User: This site on FAD assembly factor SdhE, from Acidisoma, is mostly helical and mixes greasy side chains with charged and polar ones. How does a minibinder cover the former while accommodating the latter?

Target: MSDSVPDLDQRRRRLLFRATHRGTHELDLLIGGFVSSRLHAFTTDELTEIERLLELPEPDLAEWLTRRQAVPPALDHPLLQAMIAAGGK

Starting binder: SEEELSKEEVEKRKEEFIKAIIKYMGKEKVESIFSGEYDEGVYREGDRFYLFLEYKDENGKSKRLFVDLLFKDGKFIVKRLMILPSNN

Structure prediction before any mutation:
Amino acid sequence: MSDSVPDLDQRRRRLLFRATHRGTHELDLLIGGFVSSRLHAFTTDELTEIERLLELPEPDLAEWLTRRQAVPPALDHPLLQAMIAAGGK
Amino acid sequence: SEEELSKEEVEKRKEEFIKAIIKYMGKEKVESIFSGEYDEGVYREGDRFYLFLEYKDENGKSKRLFVDLLFKDGKFIVKRLMILPSNN
Repeated sequence: MSDSVPDLDQRRRRLLFRATHRGTHELDLLIGGFVSSRLHAFTTDELTEIERLLELPEPDLAEWLTRRQAVPPALDHPLLQAMIAAGGK
Repeated sequence: SEEELSKEEVEKRKEEFIKAIIKYMGKEKVESIFSGEYDEGVYREGDRFYLFLEYKDENGKSKRLFVDLLFKDGKFIVKRLMILPSNN
């Protein structure tokens, strides 16, 4: 009973689909893994922010997630920093 | 262009998905996953099917299986497969 797997709503399922279809194996694992690992825990505001982050250009995301460039202050957000930190493992 | 399959559509095709995944990652692991409790969703885009399945591994940790399947000549063929962490 305590080990049941709860259903995901349609918004979270679509977010997961987008997060795992980035175009490279590396980004699929980095972005998809982060989203998958937190998918049940995202608040509504966090879902909105992740959806916005996934619209950013793939080359920019790649540079930030591999730490080749710092995130510009105008685009900085705790969730983006958390995603970068998760990719460092 | 992609659409999520209904629960009925998933159940109709589940045995075919399982057969294809077994060919890719082996019978014992796949049967362990599908014999336990799991939650699944499937997206379709033309002849491509994207299965997401959340399950508990042998240590009770949540994982997510992602499978990219091609439907060709009446059969499903796995094109890629990932196991991702989950926080459930």

Reply: The starting design lays its strands across target L16, F17 and T20, with acidic residues meeting target R13 and R14 and its tail running past target S36 to H40. All structures and binding outcomes here are computed, not measured. Each mutant is compared with the reference, meaning the best design so far.

User: What does Y43L do in the binder's first strand?

Reply: It is expected to hurt badly. Binder Y43 lies against target R13, R14 and F17 and hydrogen-bonds to the R14 backbone. With leucine, no reliable binding arrangement emerges, suggesting that the ring, its hydroxyl or both matter.

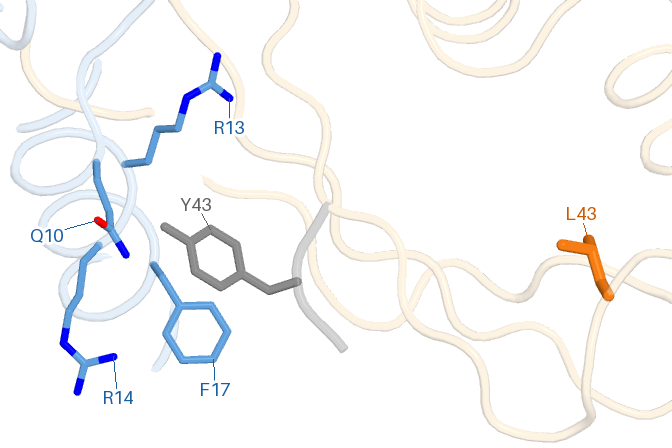
Y43L overlaid on the reference pose, with the old side chain gray, the new one orange and target Q10, R13, R14 and F17 blue. The close-ups each come from a single predicted structure, whose polar contacts are dashed; the text follows the consensus of the predictions, so the two can differ.

User: And a polar residue there, Y43Q?

Reply: This too is expected to hurt greatly, leaving the binder's placement uncertain. Glutamine can hydrogen-bond but, like leucine, lacks the broad ring that probably suits target F17 and the arginine stems.

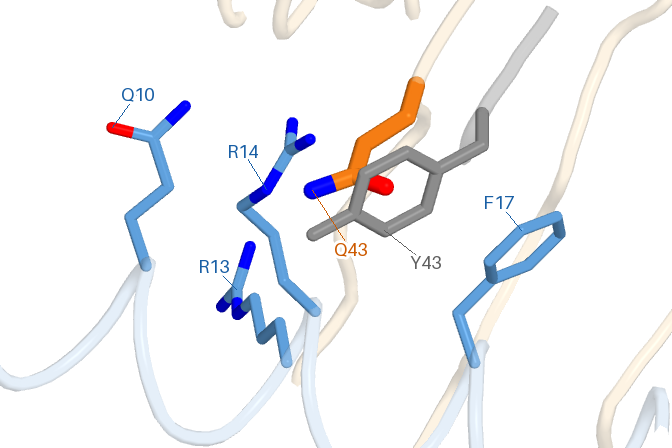
Y43Q beside target Q10, R13, R14 and F17.

User: What about F52D in the second strand?

Reply: F52D is expected to hurt severely. Binder F52 rests on target L16 and F17, and the mutant cannot be placed confidently. Burying a carboxylate against these nonpolar groups is probably costly.

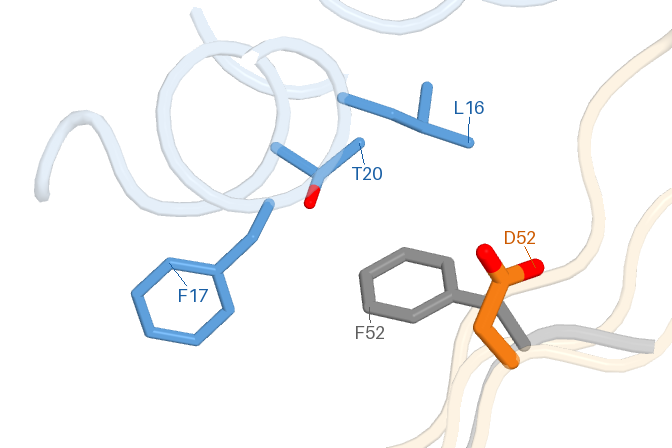
F52D with target L16, F17 and T20.

User: How does M82N fare in the fourth strand?

Reply: It should make little difference, so methionine stays. Binder M82 sits against target T20, D28 and L29, whereas asparagine only grazes target H25 and L29. That packing appears dispensable.

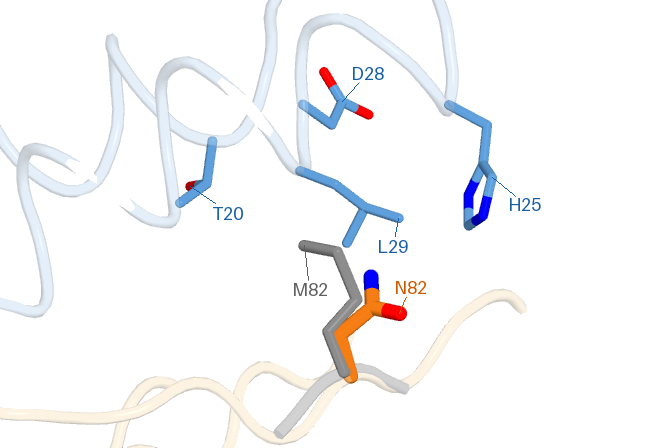
M82N among target T20, H25, D28 and L29.

User: What happens with S86D in the tail?

Reply: The change is expected to hurt a great deal. Binder S86 merely brushes target S36, S37 and H40, yet aspartate leaves no dependable complex. Such light contacts do not explain the loss.

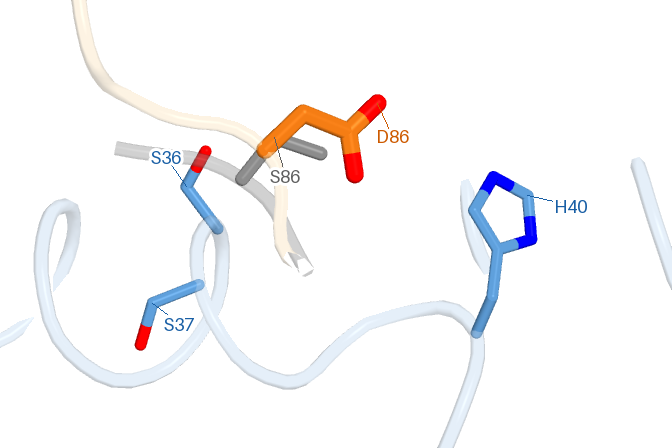
S86D near target S36, S37 and H40.

User: And E4Y, in the opening loop?

Reply: It is expected to hurt. Binder E4 forms a salt bridge with target R13 that neutral tyrosine cannot replace, which may be why the mutant's position is uncertain.

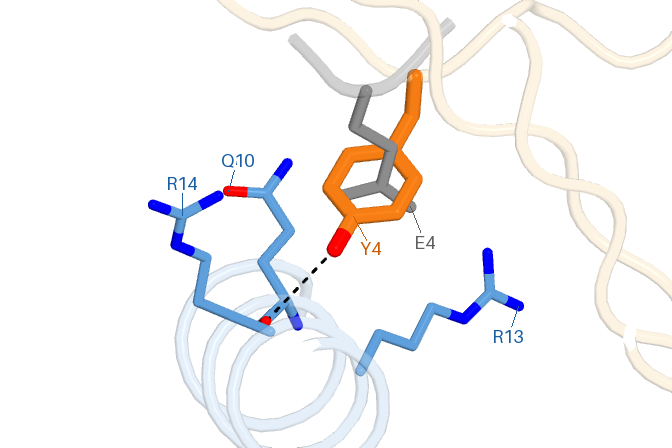
E4Y with target Q10, R13 and R14.

User: What does N87L do in the tail?

Reply: N87L is expected to help, and this mutant becomes the reference. Leucine keeps the backbone hydrogen bond to target S37 and contact with S37 and R38, while trading asparagine's hydrogen bond to the target H40 backbone for packing against H40 and A41. Added nonpolar contact may be responsible, though other positions shift too. Binder F66 gains target L16 and T20, binder F52 moves from target F17 to R13, and binder Y43 and E54 lose their packing against target R13 and H40, respectively.

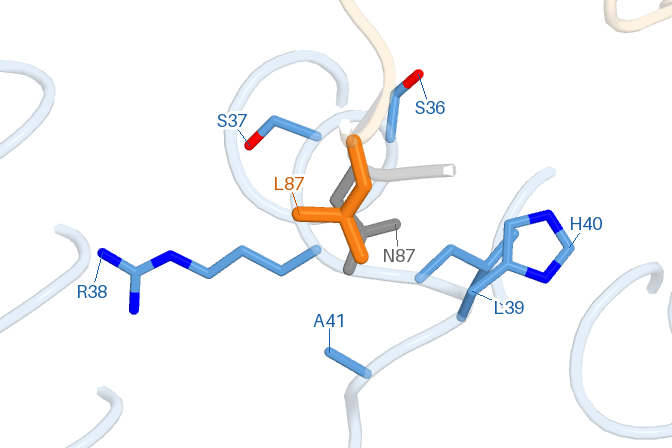
N87L alongside target S36 through A41.

User: How about E2Y, near the binder's N-terminus?

Reply: That is expected to hurt sharply. Binder E2 leans on target F17, and although tyrosine could in principle pair with that ring, no trustworthy arrangement results.

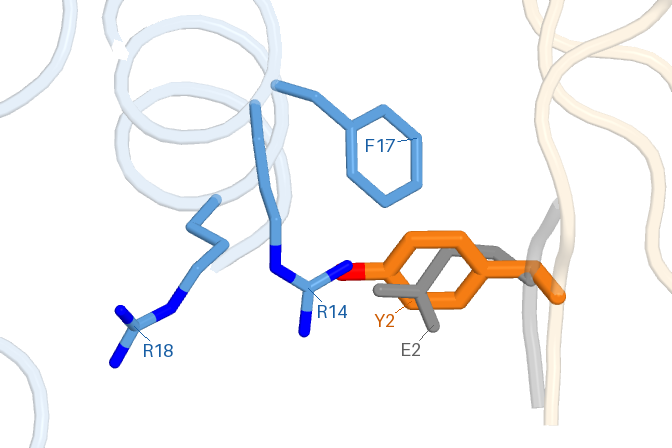
E2Y beside target R14, F17 and R18.

User: Back in the tail, what about S86N?

Reply: It is expected to hurt substantially. Serine skims target S36 and S37, and asparagine also skims H40, but binder L84 loses target G32 and binder L87 loses target R38. Since aspartate also fares poorly, size or backbone preference seems a likelier cause than charge alone.

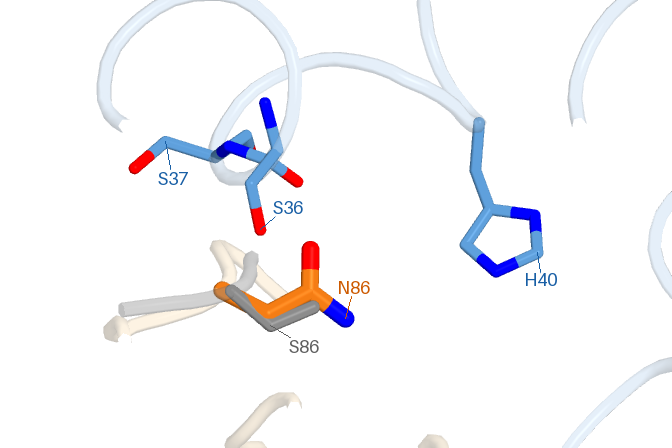
S86N near target S36, S37 and H40.

User: What if the second strand carries F52L?

Reply: Leucine is expected to hurt badly. Binder F52 contacts target R13 and L16 in this reference, while the mutant has no well-defined placement. Taken with F52D, this suggests that greasiness is insufficient without the ring's size or flatness.

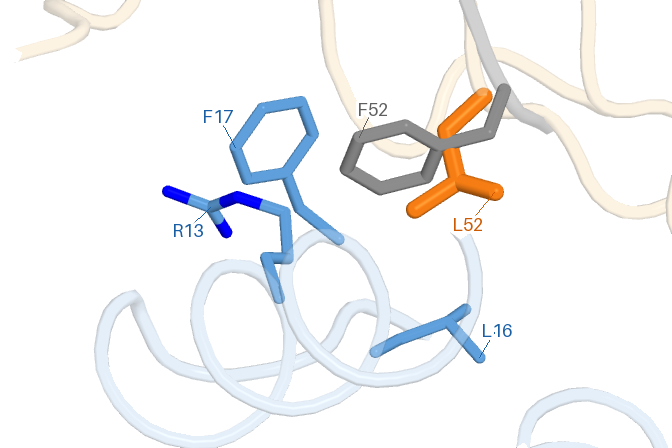
F52L with target R13, L16 and F17.

User: And E2W?

Reply: E2W is expected to hurt heavily. Glutamate's contact with target F17 gives way to an uncertain complex, as with tyrosine. Bulky rings may fit this loop poorly.

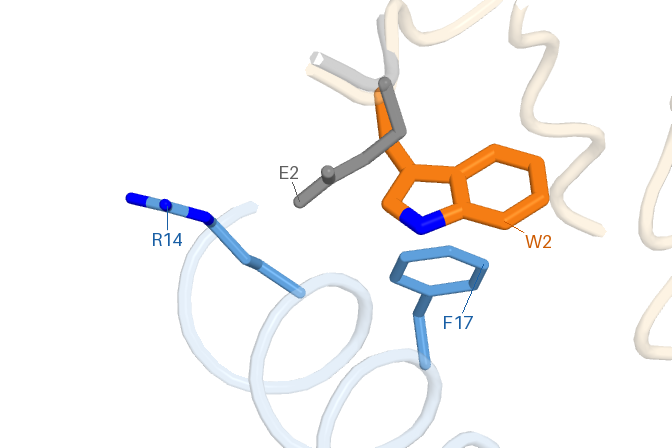
E2W overlaid on the reference pose, near target R14 and F17.

User: What comes of Y50F in the second strand?

Reply: Removing the hydroxyl is expected to hurt greatly. Both rings lie against target F17 and H21, and binder Y43 even regains target R13. The hydroxyl seems important, but the contacts do not show why.

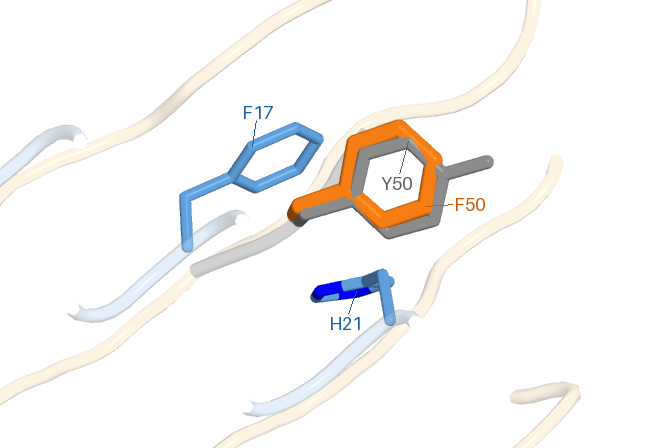
Y50F beside target F17 and H21.

User: How does R64W fare in the third strand?

Reply: It is expected to help greatly, and it joins N87L in the reference. Arginine touches target L16 and hydrogen-bonds to both the side chain and backbone of target S36. Tryptophan retains the bond to the backbone while spreading across target L8, L16, S36 and L39. Its indole plausibly suits this leucine-rich patch by offering a wide nonpolar face along with a hydrogen-bond donor. Elsewhere, binder E54 and N88 gain packing against target H40, while binder F52 loses target L16 and binder L87 loses target R38.

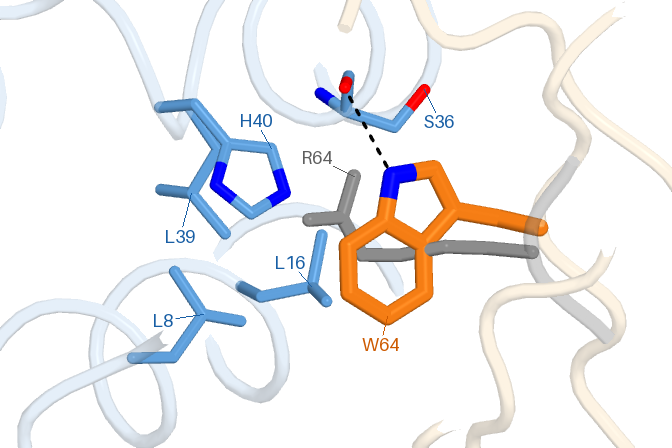
R64W among target L8, L16, S36, L39 and H40.

User: What about D39L, in the binder loop before the first strand?

Reply: This change is expected to help and is carried into the reference. Aspartate sits near the equally negative target D7, whereas leucine makes no lasting target contact, so relief of repulsion is a reasonable inference. Neighbouring binder E40 now meets target L8 and hydrogen-bonds to its backbone, although it approaches target D7 itself. Meanwhile, binder W64 loses target L39, and binder L87 loses its packing and backbone bond with target S37.

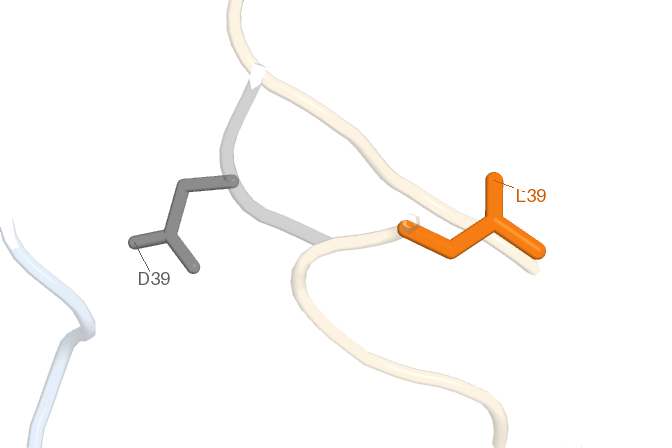
D39L with the old binder overlaid on the new pose and no target residue near enough to draw.

User: What does E2V do?

Reply: The expected effect is neutral, and the reference stands. Valine touches target F17 as glutamate does; binder Y38 gains a hydrogen bond to target D7, while binder Y43 loses packing against target R14. Charge here thus seems optional, pointing to bulk as the trouble with the aromatics.

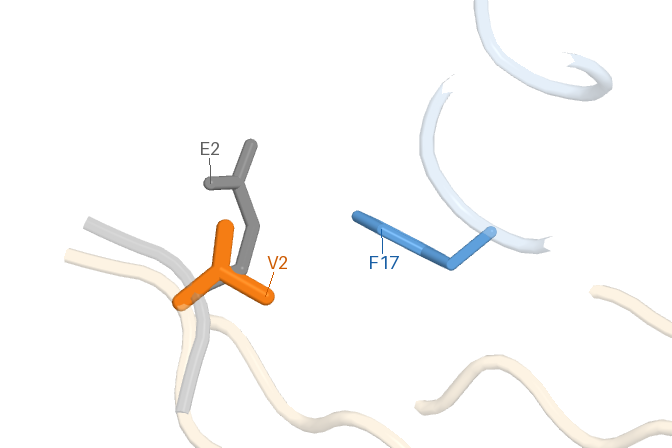
E2V beside target F17.

User: And L87A in the tail?

Reply: It is expected neither to help nor to hurt, so leucine remains. By now binder L87 rests only on target H40, and alanine just brushes target S36 and S37. Leucine's earlier advantage may depend on contacts that have since faded.

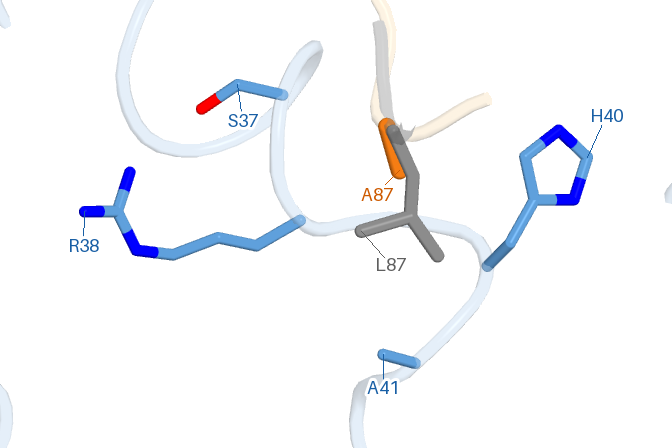
L87A near target S37, R38, H40 and A41.

User: What about K7A in the binder's first helix?

Reply: Little change is expected, and lysine is kept. Alanine gives up a salt bridge to target D7 and has no steady partner. Binder E40 gains contact with target P6 and a hydrogen bond to the D7 backbone, perhaps compensating.

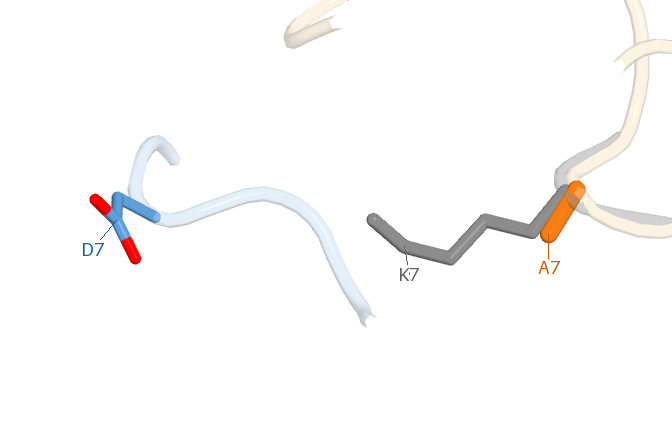
K7A with target D7.

User: Which design is best overall, and what does this target want?

Reply: The best carries D39L, R64W and N87L, and is predicted to bind far better than the start.

Its sequence: SEEELSKEEVEKRKEEFIKAIIKYMGKEKVESIFSGEYLEGVYREGDRFYLFLEYKDENGKSKWLFVDLLFKDGKFIVKRLMILPSLN

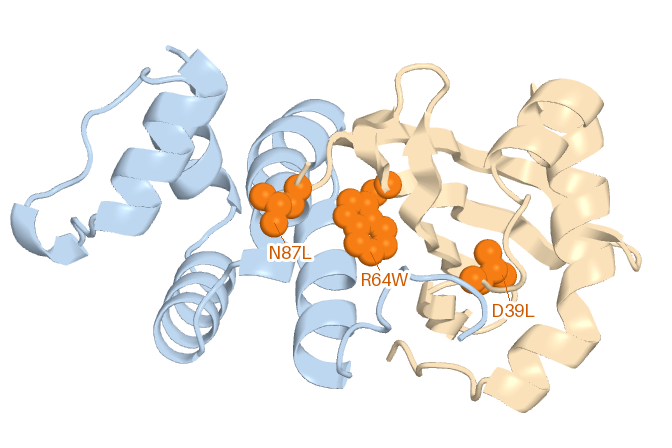
The final complex, with the target pale blue, the binder pale orange and changed side chains as orange spheres.

The predictions favor an aromatic face on the binder's strands: Y43 against target R14 and F17, Y50 with its hydroxyl intact against target F17 and H21, F52 against target R13 and L16, and W64 across target L8, L16 and S36. Around that face, they favor an acidic binder E4 for target R13, a small serine at binder position 86, and uncharged leucine over aspartate at binder position 39. Binder R80 also pairs with target D28, though no mutant tests its importance.

Leucine at binder position 87 is expected to help when introduced, but alanine does about as well in the later setting, and M82N, E2V and K7A are likewise tolerated. The predictions argue against stripping the rings from binder positions 43 and 52, putting large aromatics at positions 2 or 4, or replacing S86 with aspartate or asparagine.